# Side-chain swaps in a minibinder against LptE

An exposed β-strand rich in arginine poses a mixed chemical problem: a binder must accommodate positive charges, backbone groups that would otherwise bond to water, and nearby nonpolar side chains. The site here is such a strand, with its adjoining loop, on the LPS-assembly lipoprotein LptE of Thioalkalivibrio. All structures and changes in binding are computed, and none has been checked by experiment.

Target sequence: MNPRRRLLLALPALLLTGCGFQLRGAPEWPAELDPLHIGGLGARDPFYLTLVRTLRSAGVEILDARSPDAAELRVLSLRERRRVLSVTGAARISEYELVRVLDAELRLPDEDEPLPLGPLRASRVYVFDASAALSRSDREEELARAMDRDLQRMLQLRVQAEMGDRQAADAGP

Starting binder: SLEELADRMLDEEQPTTEEGLKRAALAAIRELEEQFDNEVAVNGLPYTAERLDALFERIQRAVELVFERYRERQAAAQ

Modelled complex:
């Protein structure tokens, strides 16, 4: 058995792996959605600000207003709820769930029908601790930021899936 | 009132164990949560930290009343 043949076969496989990592390491916002307008949220909304920052850092131009030549990501609603999960034998709330639900759509300049992107749901469990150093509002803001990151990741994945399906349909016959 | 809510939940659940008492407390909580959600849906009141904190304080009081009223009923039955 020739050990040089084994080394030669391993070298091309290593190079192919490296190229694949580069293509996968930056999940891209679809080029059809650059430039983009983000609508349905106020300019001071934390979800809006975080999403804008994330997309701009990825190189996406975010427009100040809707344009007929650009796509729009329109948030239809972003709701939150609080649901108590348990109480203790000492008559205290012990756990509750924070839930955020995002409903959004994608409006493309070359299509009249919006592409639905929701509803998307994220949740966190808050464990009540009266001795905690942070206030309840500060802790809930931390959990809200974590849920917003989850929702934005889910949104990006849904956008990629919908644009991928659209490209497949356009490629046929 | 919260006292009437607590008595109603105890009447409906008729708890004989700590688990049953917790279920009565959770039923009271569910009603207060539904009222809050309806205020948002009907009156357009915002979800703010202040309003959520006020809801939680009201829930905490309701839970305390359920347990307190339960103990009073147990004492009266002896």
């Amino acid at each position: 058995m020739n050990p040089r043949r084994r080394l030669l076969l391993a070298l091309p496989a290593l190079l192919l792996t490296g190229c694949g990592f580069q293509l996968r390491g930056a999940p891209e916002w679809p080029a059809e959605l650059d430039p983009l307008h983000i609508g349905g949220l106020g300019a001071r909304d934390p979800f809006y600000l975080t999403l804008v920052r994330t997309l701009r850092s990825a190189g996406v131009e975010i427009l100040d207003a809707r344009s007929p030549d650009a796509a729009e990501l329109r948030v239809l609603s972003l709701r939150e709820r609080r649901r108590v999960l348990s109480v203790t034998g000492a008559a205290r709330i012990s756990e509750y769930e924070l839930v955020r639900v995002l409903d959004a759509e994608l409006r493309l300049p070359d299509e009249d029908e919006p592409l639905p992107l929701g509803p998307l749901r994220a949740s966190r469990v808050y464990v009540f601790d009266a001795s905690a150093a942070l206030s309840r509002s500060d802790r809930e803001e931390e959990l809200a930021r974590a849920m917003d990151r989850d929702l934005q990741r889910m949104l990006q994945l849904r956008v990629q899936a919908e644009m991928g399906d659209r490209q497949a349909a356009d490629a046929g016959p | 009132s919260l006292e009437e809510l607590a008595d109603r939940m105890l009447d409906e659940e008729q708890p004989t164990t700590e688990e049953g008492l917790k279920r009565a407390a959770l039923a009271a909580i569910r009603e207060l949560e539904e009222q809050f959600d309806n205020e948002v849906a009907v009156n357009g009141l915002p979800y703010t930290a202040e309003r959520l904190d006020a809801l939680f304080e009201r829930i905490q009081r309701a839970v305390e009343l359920v347990f307190e009223r339960y103990r009073e009923r147990q004492a009266a039955a002896q």

The 78-residue binder meets the target mainly through helices 2 and 3 and the loop between them. Each mutant is compared with the parent sequence, meaning the best design so far. Swaps always refer to the binder.

## The target's loop and the strand leading into it

K22I replaces a helix 2 lysine that rests against target V87 and T88. Per the model, it probably does not alter affinity, and the parent is kept. The isoleucine only grazes those residues and G89, suggesting that the lysine's packing contributes little.

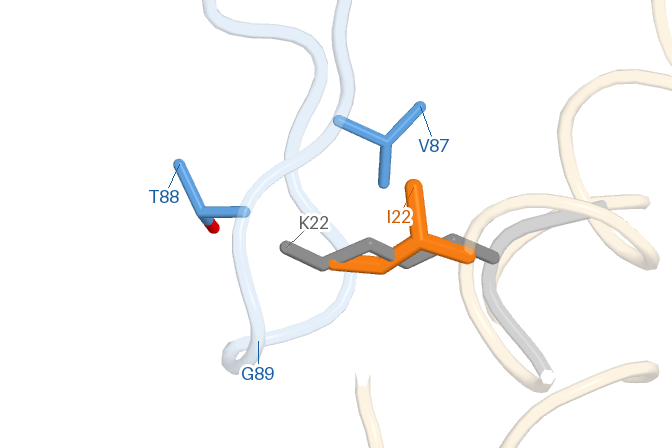
K22I beside target V87, T88 and G89, with the old side chain gray, the new one orange and target residues blue. The close-ups each come from a single predicted structure, whose polar contacts are dashed; the text counts only contacts that most of the models share.

F36A+Y47D+L52W+I59Q alters both helices and their connecting loop. F36 has no lasting target contact, Y47 lies against target E80 and R81, L52 touches R82 and shares a backbone hydrogen bond with it, and I59 meets V84 and I93. The binder bearing these swaps is predicted to engage the target more tightly, and becomes the parent sequence. D47 forms a salt bridge with target R79, W52 lies along R81, and binder E33 now pairs with R81. A36 makes no contact and Q59 very little. Carboxylates and a broad aromatic ring both suit arginines, but this mutant alone cannot apportion the credit.

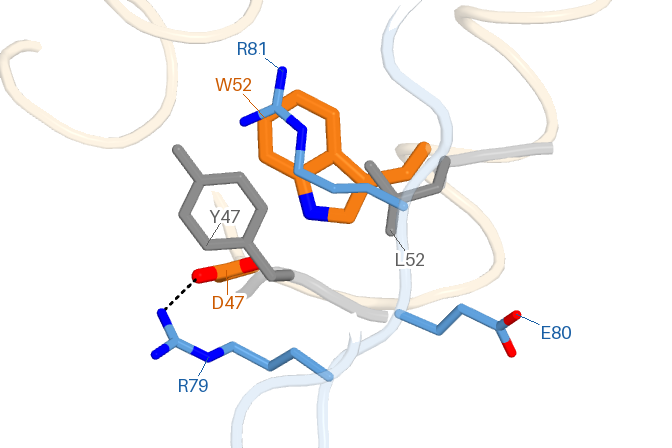
L52W and Y47D near target R79, E80 and R81, with the old binder laid onto the new pose.

E18A+K22P+Q60A+V63A changes residues facing the target's loop: E18 touches G89, K22 meets V87 and T88, Q60 hydrogen-bonds to the I93 backbone, and V63 contacts V87 and A91. For this variant, we'd expect binding on par with the parent's, and it is not adopted. These contacts fade or vanish, while binder A25 reaches V87. The region appears tolerant of small side chains.

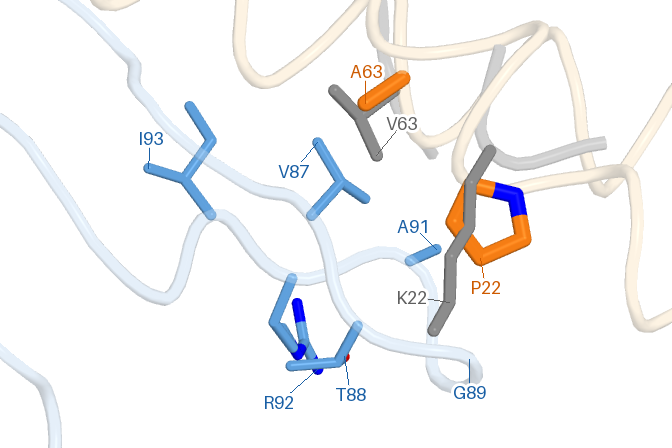
V63A and K22P beside the target loop, including V87, T88, G89 and A91.

L55Q swaps a helix 3 leucine that only brushes target R81. Per the model, affinity probably stays the same, so the parent remains. Q55 has no steady contact, consistent with a marginal position.

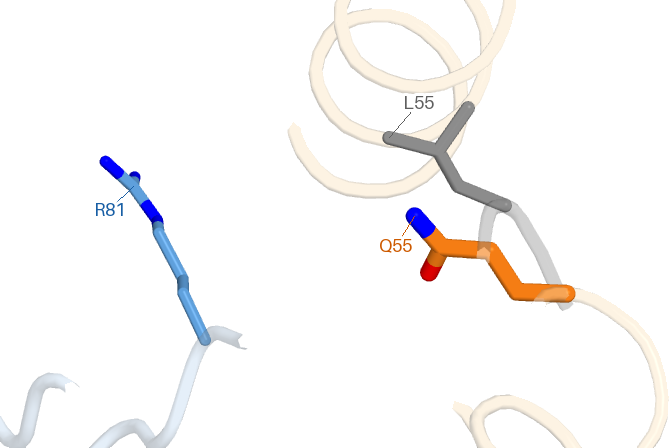
L55Q near target R81.

E18N removes the charge from the helix 2 residue touching target G89. This mutant is predicted to engage the target as tightly as the parent does, and is set aside. N18 just skims G89, which offers no charge for the glutamate to pair with.

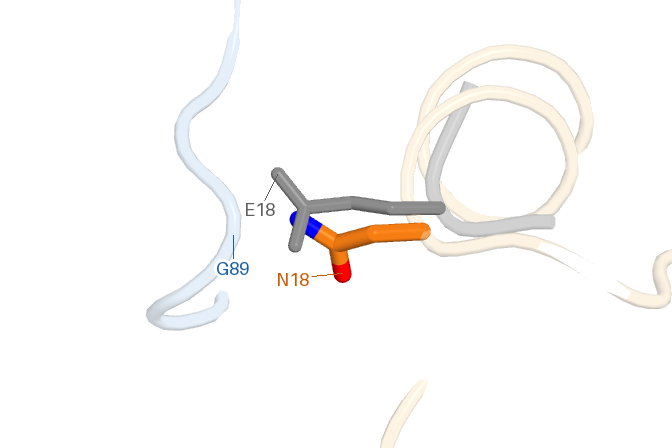
E18N beside target G89.

L26R+L55M+E64D+R71I replaces L26, which sits against target V87, along with L55 and E64, which graze R81 and A91, and R71, which has no steady contact. We'd expect binding to be much weaker than the parent's. R26 scarcely reaches V87, the other new residues make little or no contact, and binder F56 loses target V84. Putting a charge against a valine is a plausible cause, though L26R is not tested alone.

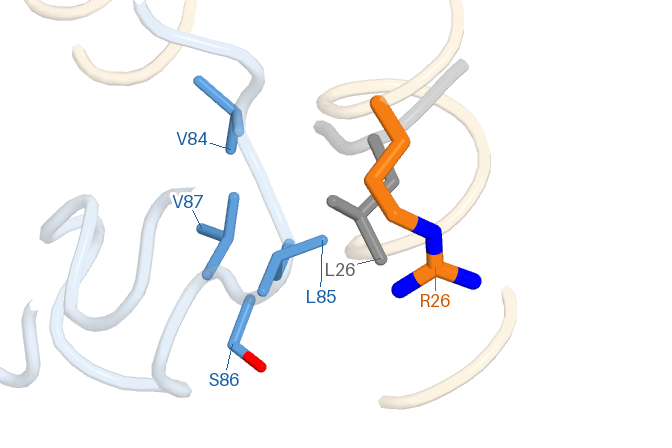
L26R beside target V84, L85, S86 and V87.

K22S shortens the lysine lying against target V87 and T88. The model indicates no real change in affinity, and the parent stays. Serine makes only glancing contact, so, as with isoleucine and proline, little seems to depend on the lysine.

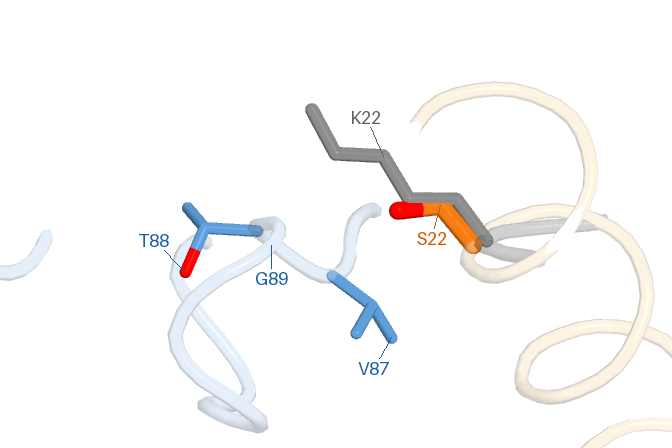
K22S beside target V87, T88 and G89.

## The strand from R79 to R82 and the edge of the site

E13H+D47Y+W52Y+D53N changes E13, away from the target in helix 1, and three strand-facing residues: D47 and D53 form salt bridges with target R79 and R82, and W52 covers R81. The binder bearing them is predicted to engage the target less tightly than the parent does. Y52 hydrogen-bonds to the strand's backbone and N53 to target R136, while Y47 only brushes E80. The new neutral bonds may not repay the lost charge pairs, although the swaps cannot be separated here.

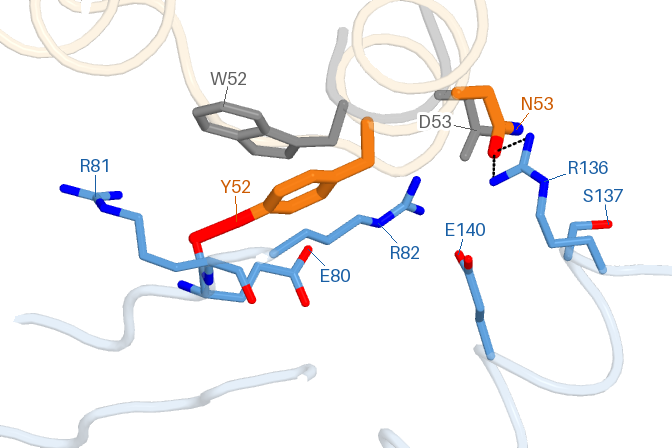
W52Y and D53N near target E80, R81, R82 and R136, with the old binder laid onto the new pose.

A49S adds a hydroxyl to a helix 3 alanine that lightly touches target E80. We'd expect stronger binding than the parent's, and this mutant becomes the new parent sequence. S49 hydrogen-bonds to the E80 backbone with no other change in contacts. The likely benefit is a partner for an exposed backbone group at little cost in bulk.

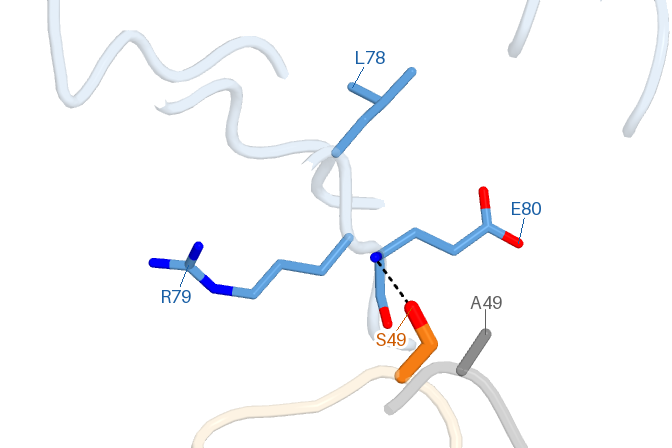
A49S beside target L78, R79 and E80.

E18Y puts a ring in place of the glutamate touching target G89. Per the model, it probably leaves affinity unchanged, and it is not kept. Y18 finds no steady contact. Together with the alanine and asparagine variants, this suggests that position 18 matters little.

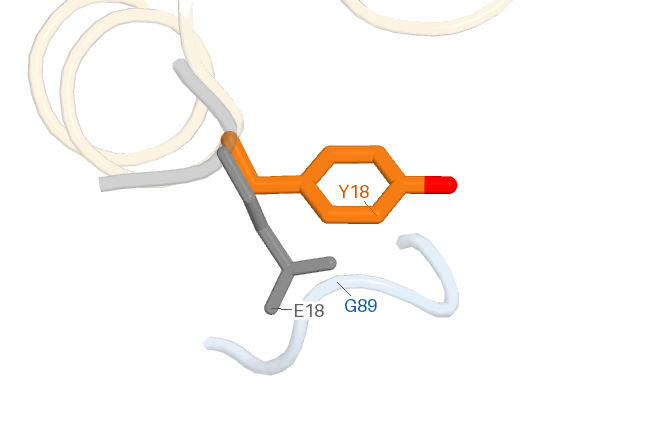
E18Y near target G89.

W52L restores the original leucine where tryptophan covers target R81. This binder is predicted to engage the target less tightly than the parent does. L52 touches E80 and R81 and regains its backbone bond to R82, but binder E33 loses its salt bridge to R81, and L26 and R30 lose their contacts with V87 and V84. The large indole may both stack against the arginine and hold a pose that suits helix 2.

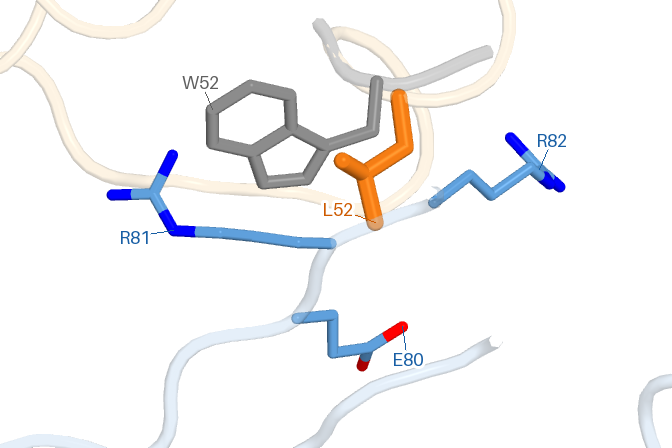
W52L near target E80, R81 and R82, with the old binder laid onto the new pose.

## The V84, I93 and Y96 patch and the neighbouring strand

K22Y+R30N+E33Q+F56V replaces K22, against target V87 and T88; R30, bonded to the V84 backbone; E33, paired with R81 and R83; and F56, which contacts R82, V84, I93 and Y96. We'd expect far weaker binding than the parent's. Y22 gains a hydrogen bond to the G89 backbone, but N30 loses contact, Q33 forms no salt bridge, and V56 reaches only R82 and Y96. Lost charge pairing and lost nonpolar coverage could both contribute.

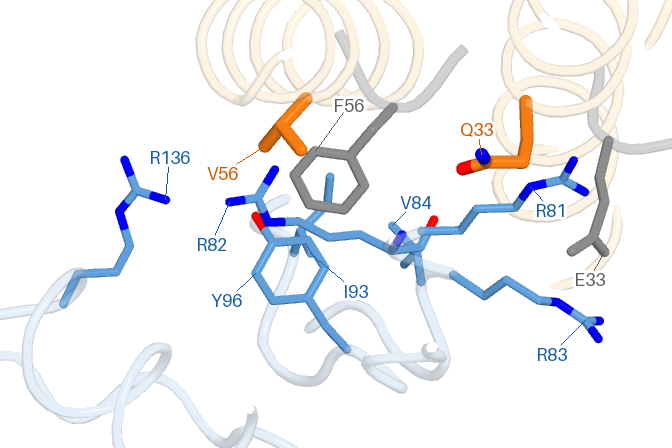
F56V and E33Q near target R81, R82, R83, V84, I93 and Y96.

E13H+V42A+S49P+E57D alters three residues without lasting target contacts, plus S49, which bonds to the target's E80 backbone. Per the model, this combination probably lowers affinity. None of the new residues holds a contact. Proline cannot donate the serine's hydrogen bond, making S49P the likeliest cause, though effects on the binder's fold are possible.

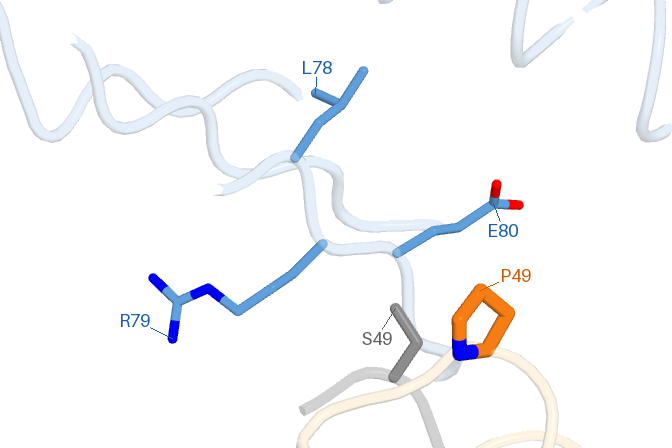
S49P beside target L78, R79 and E80.

F56Y adds a hydroxyl to the helix 3 ring nestled among target R82, V84, I93 and Y96. The mutant is predicted to engage the target far less tightly than the parent does. Y56 hydrogen-bonds to the R82 backbone but leaves the other three residues, and binder S49 and D53 lose their bonds to the strand. Satisfying the hydroxyl apparently pulls the ring off the nonpolar patch.

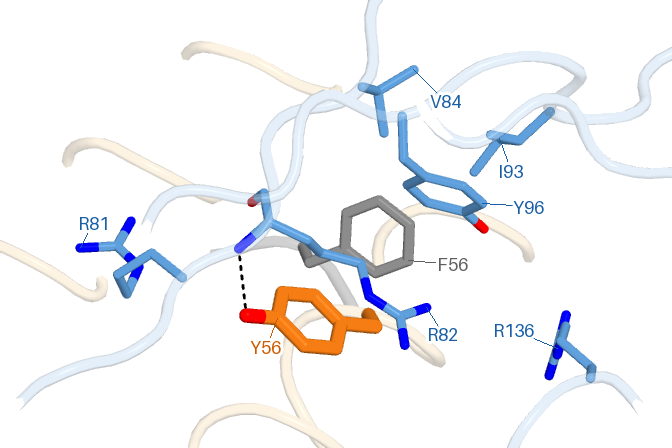
F56Y among target R82, V84, I93 and Y96.

L21V+I29V+N38R+D47W changes L21 and N38, which have no steady target contact, I29, which touches target V84, and D47, which pairs with R79. We'd expect weaker binding than the parent's. V29 still touches V84, but W47 only grazes E80, and the salt bridges of binder E33 and the hydrogen bond of S49 disappear. Removing the aspartate is a reasonable suspect among these swaps.

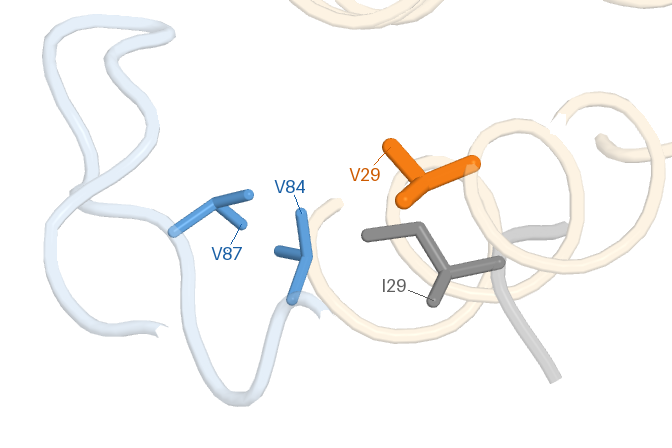
I29V beside target V84 and V87.

D47M replaces only the loop aspartate paired with target R79. Per the model, it probably lowers affinity sharply. M47 makes no steady contact, and the bonds from binder E33 to R81 and from S49 to E80 are also lost. The salt bridge seems to anchor this end of the interface, which fits the poorer predictions for mutants carrying tyrosine or tryptophan here.

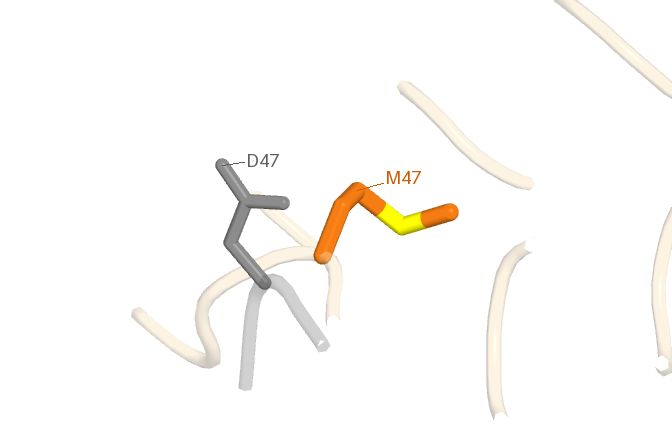
D47M with the old binder laid onto the new pose and no target residue close enough to draw.

F56Q puts an amide in place of the ring contacting target R82, V84, I93 and Y96. This binder is predicted to engage the target much less tightly than the parent does. Q56 hydrogen-bonds to Y96 but loses the rest. As with tyrosine, a new polar bond appears to be a poor trade for covering V84 and I93.

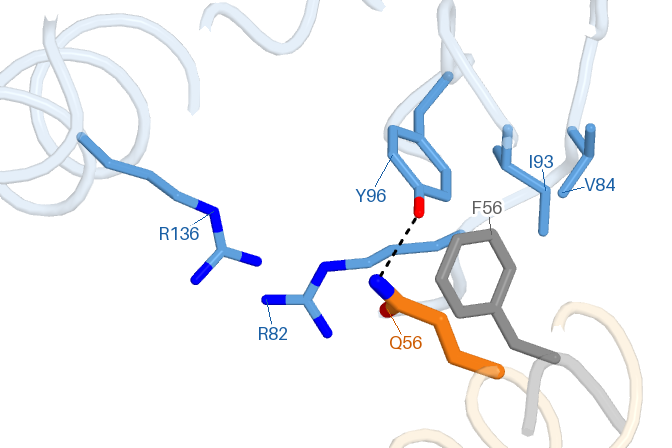
F56Q among target R82, V84, I93 and Y96.

F56R introduces a positive charge at that same patch-covering position. We'd expect binding to be far weaker than the parent's. R56 touches target Y96 and forms a salt bridge with E140, but lies close to the like charges of R82 and R136. Repulsion may add to the defect shared by every replacement here, the loss of contact with V84 and I93.

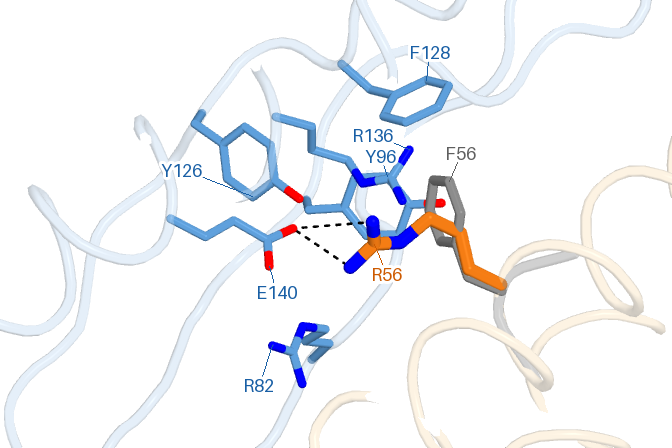
F56R near target R82, Y96, R136 and E140, with the old binder laid onto the new pose.

## The whole interface

The best design carries F36A+Y47D+A49S+L52W+I59Q. It is predicted to bind far more strongly than the starting binder, with a confidently modelled interface.

Final binder: SLEELADRMLDEEQPTTEEGLKRAALAAIRELEEQADNEVAVNGLPDTSERWDALFERQQRAVELVFERYRERQAAAQ

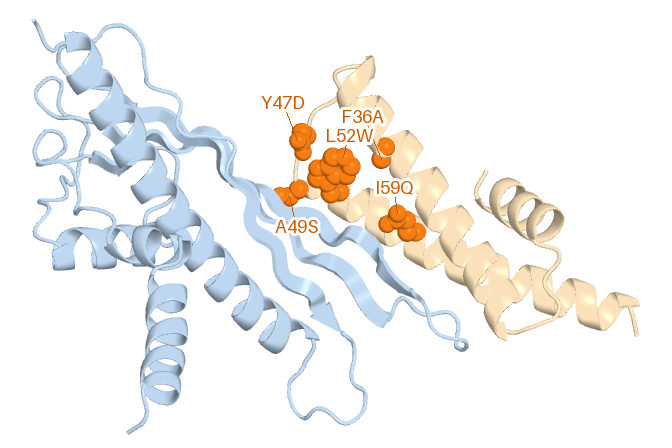
The final complex, with the target pale blue, the binder pale orange and side chains that differ from the start as orange spheres.

The predictions favor a binder with phenylalanine at 56 covering the target's V84, I93 and Y96, aspartate at 47 pairing with R79, tryptophan at 52 along R81, and serine at 49 bonding to the E80 backbone. With less certainty, since these positions change only in combinations, they favor acids at 33 and 53 facing the strand's arginines and leucine at 26 against V87. Binder positions 18, 22 and 55 appear permissive, as do 60 and 63 in the one mutant that alters them. The changes to avoid are polar, charged or smaller side chains at 56, loss of the acid at 47, and trading established packing or salt bridges for new hydrogen bonds.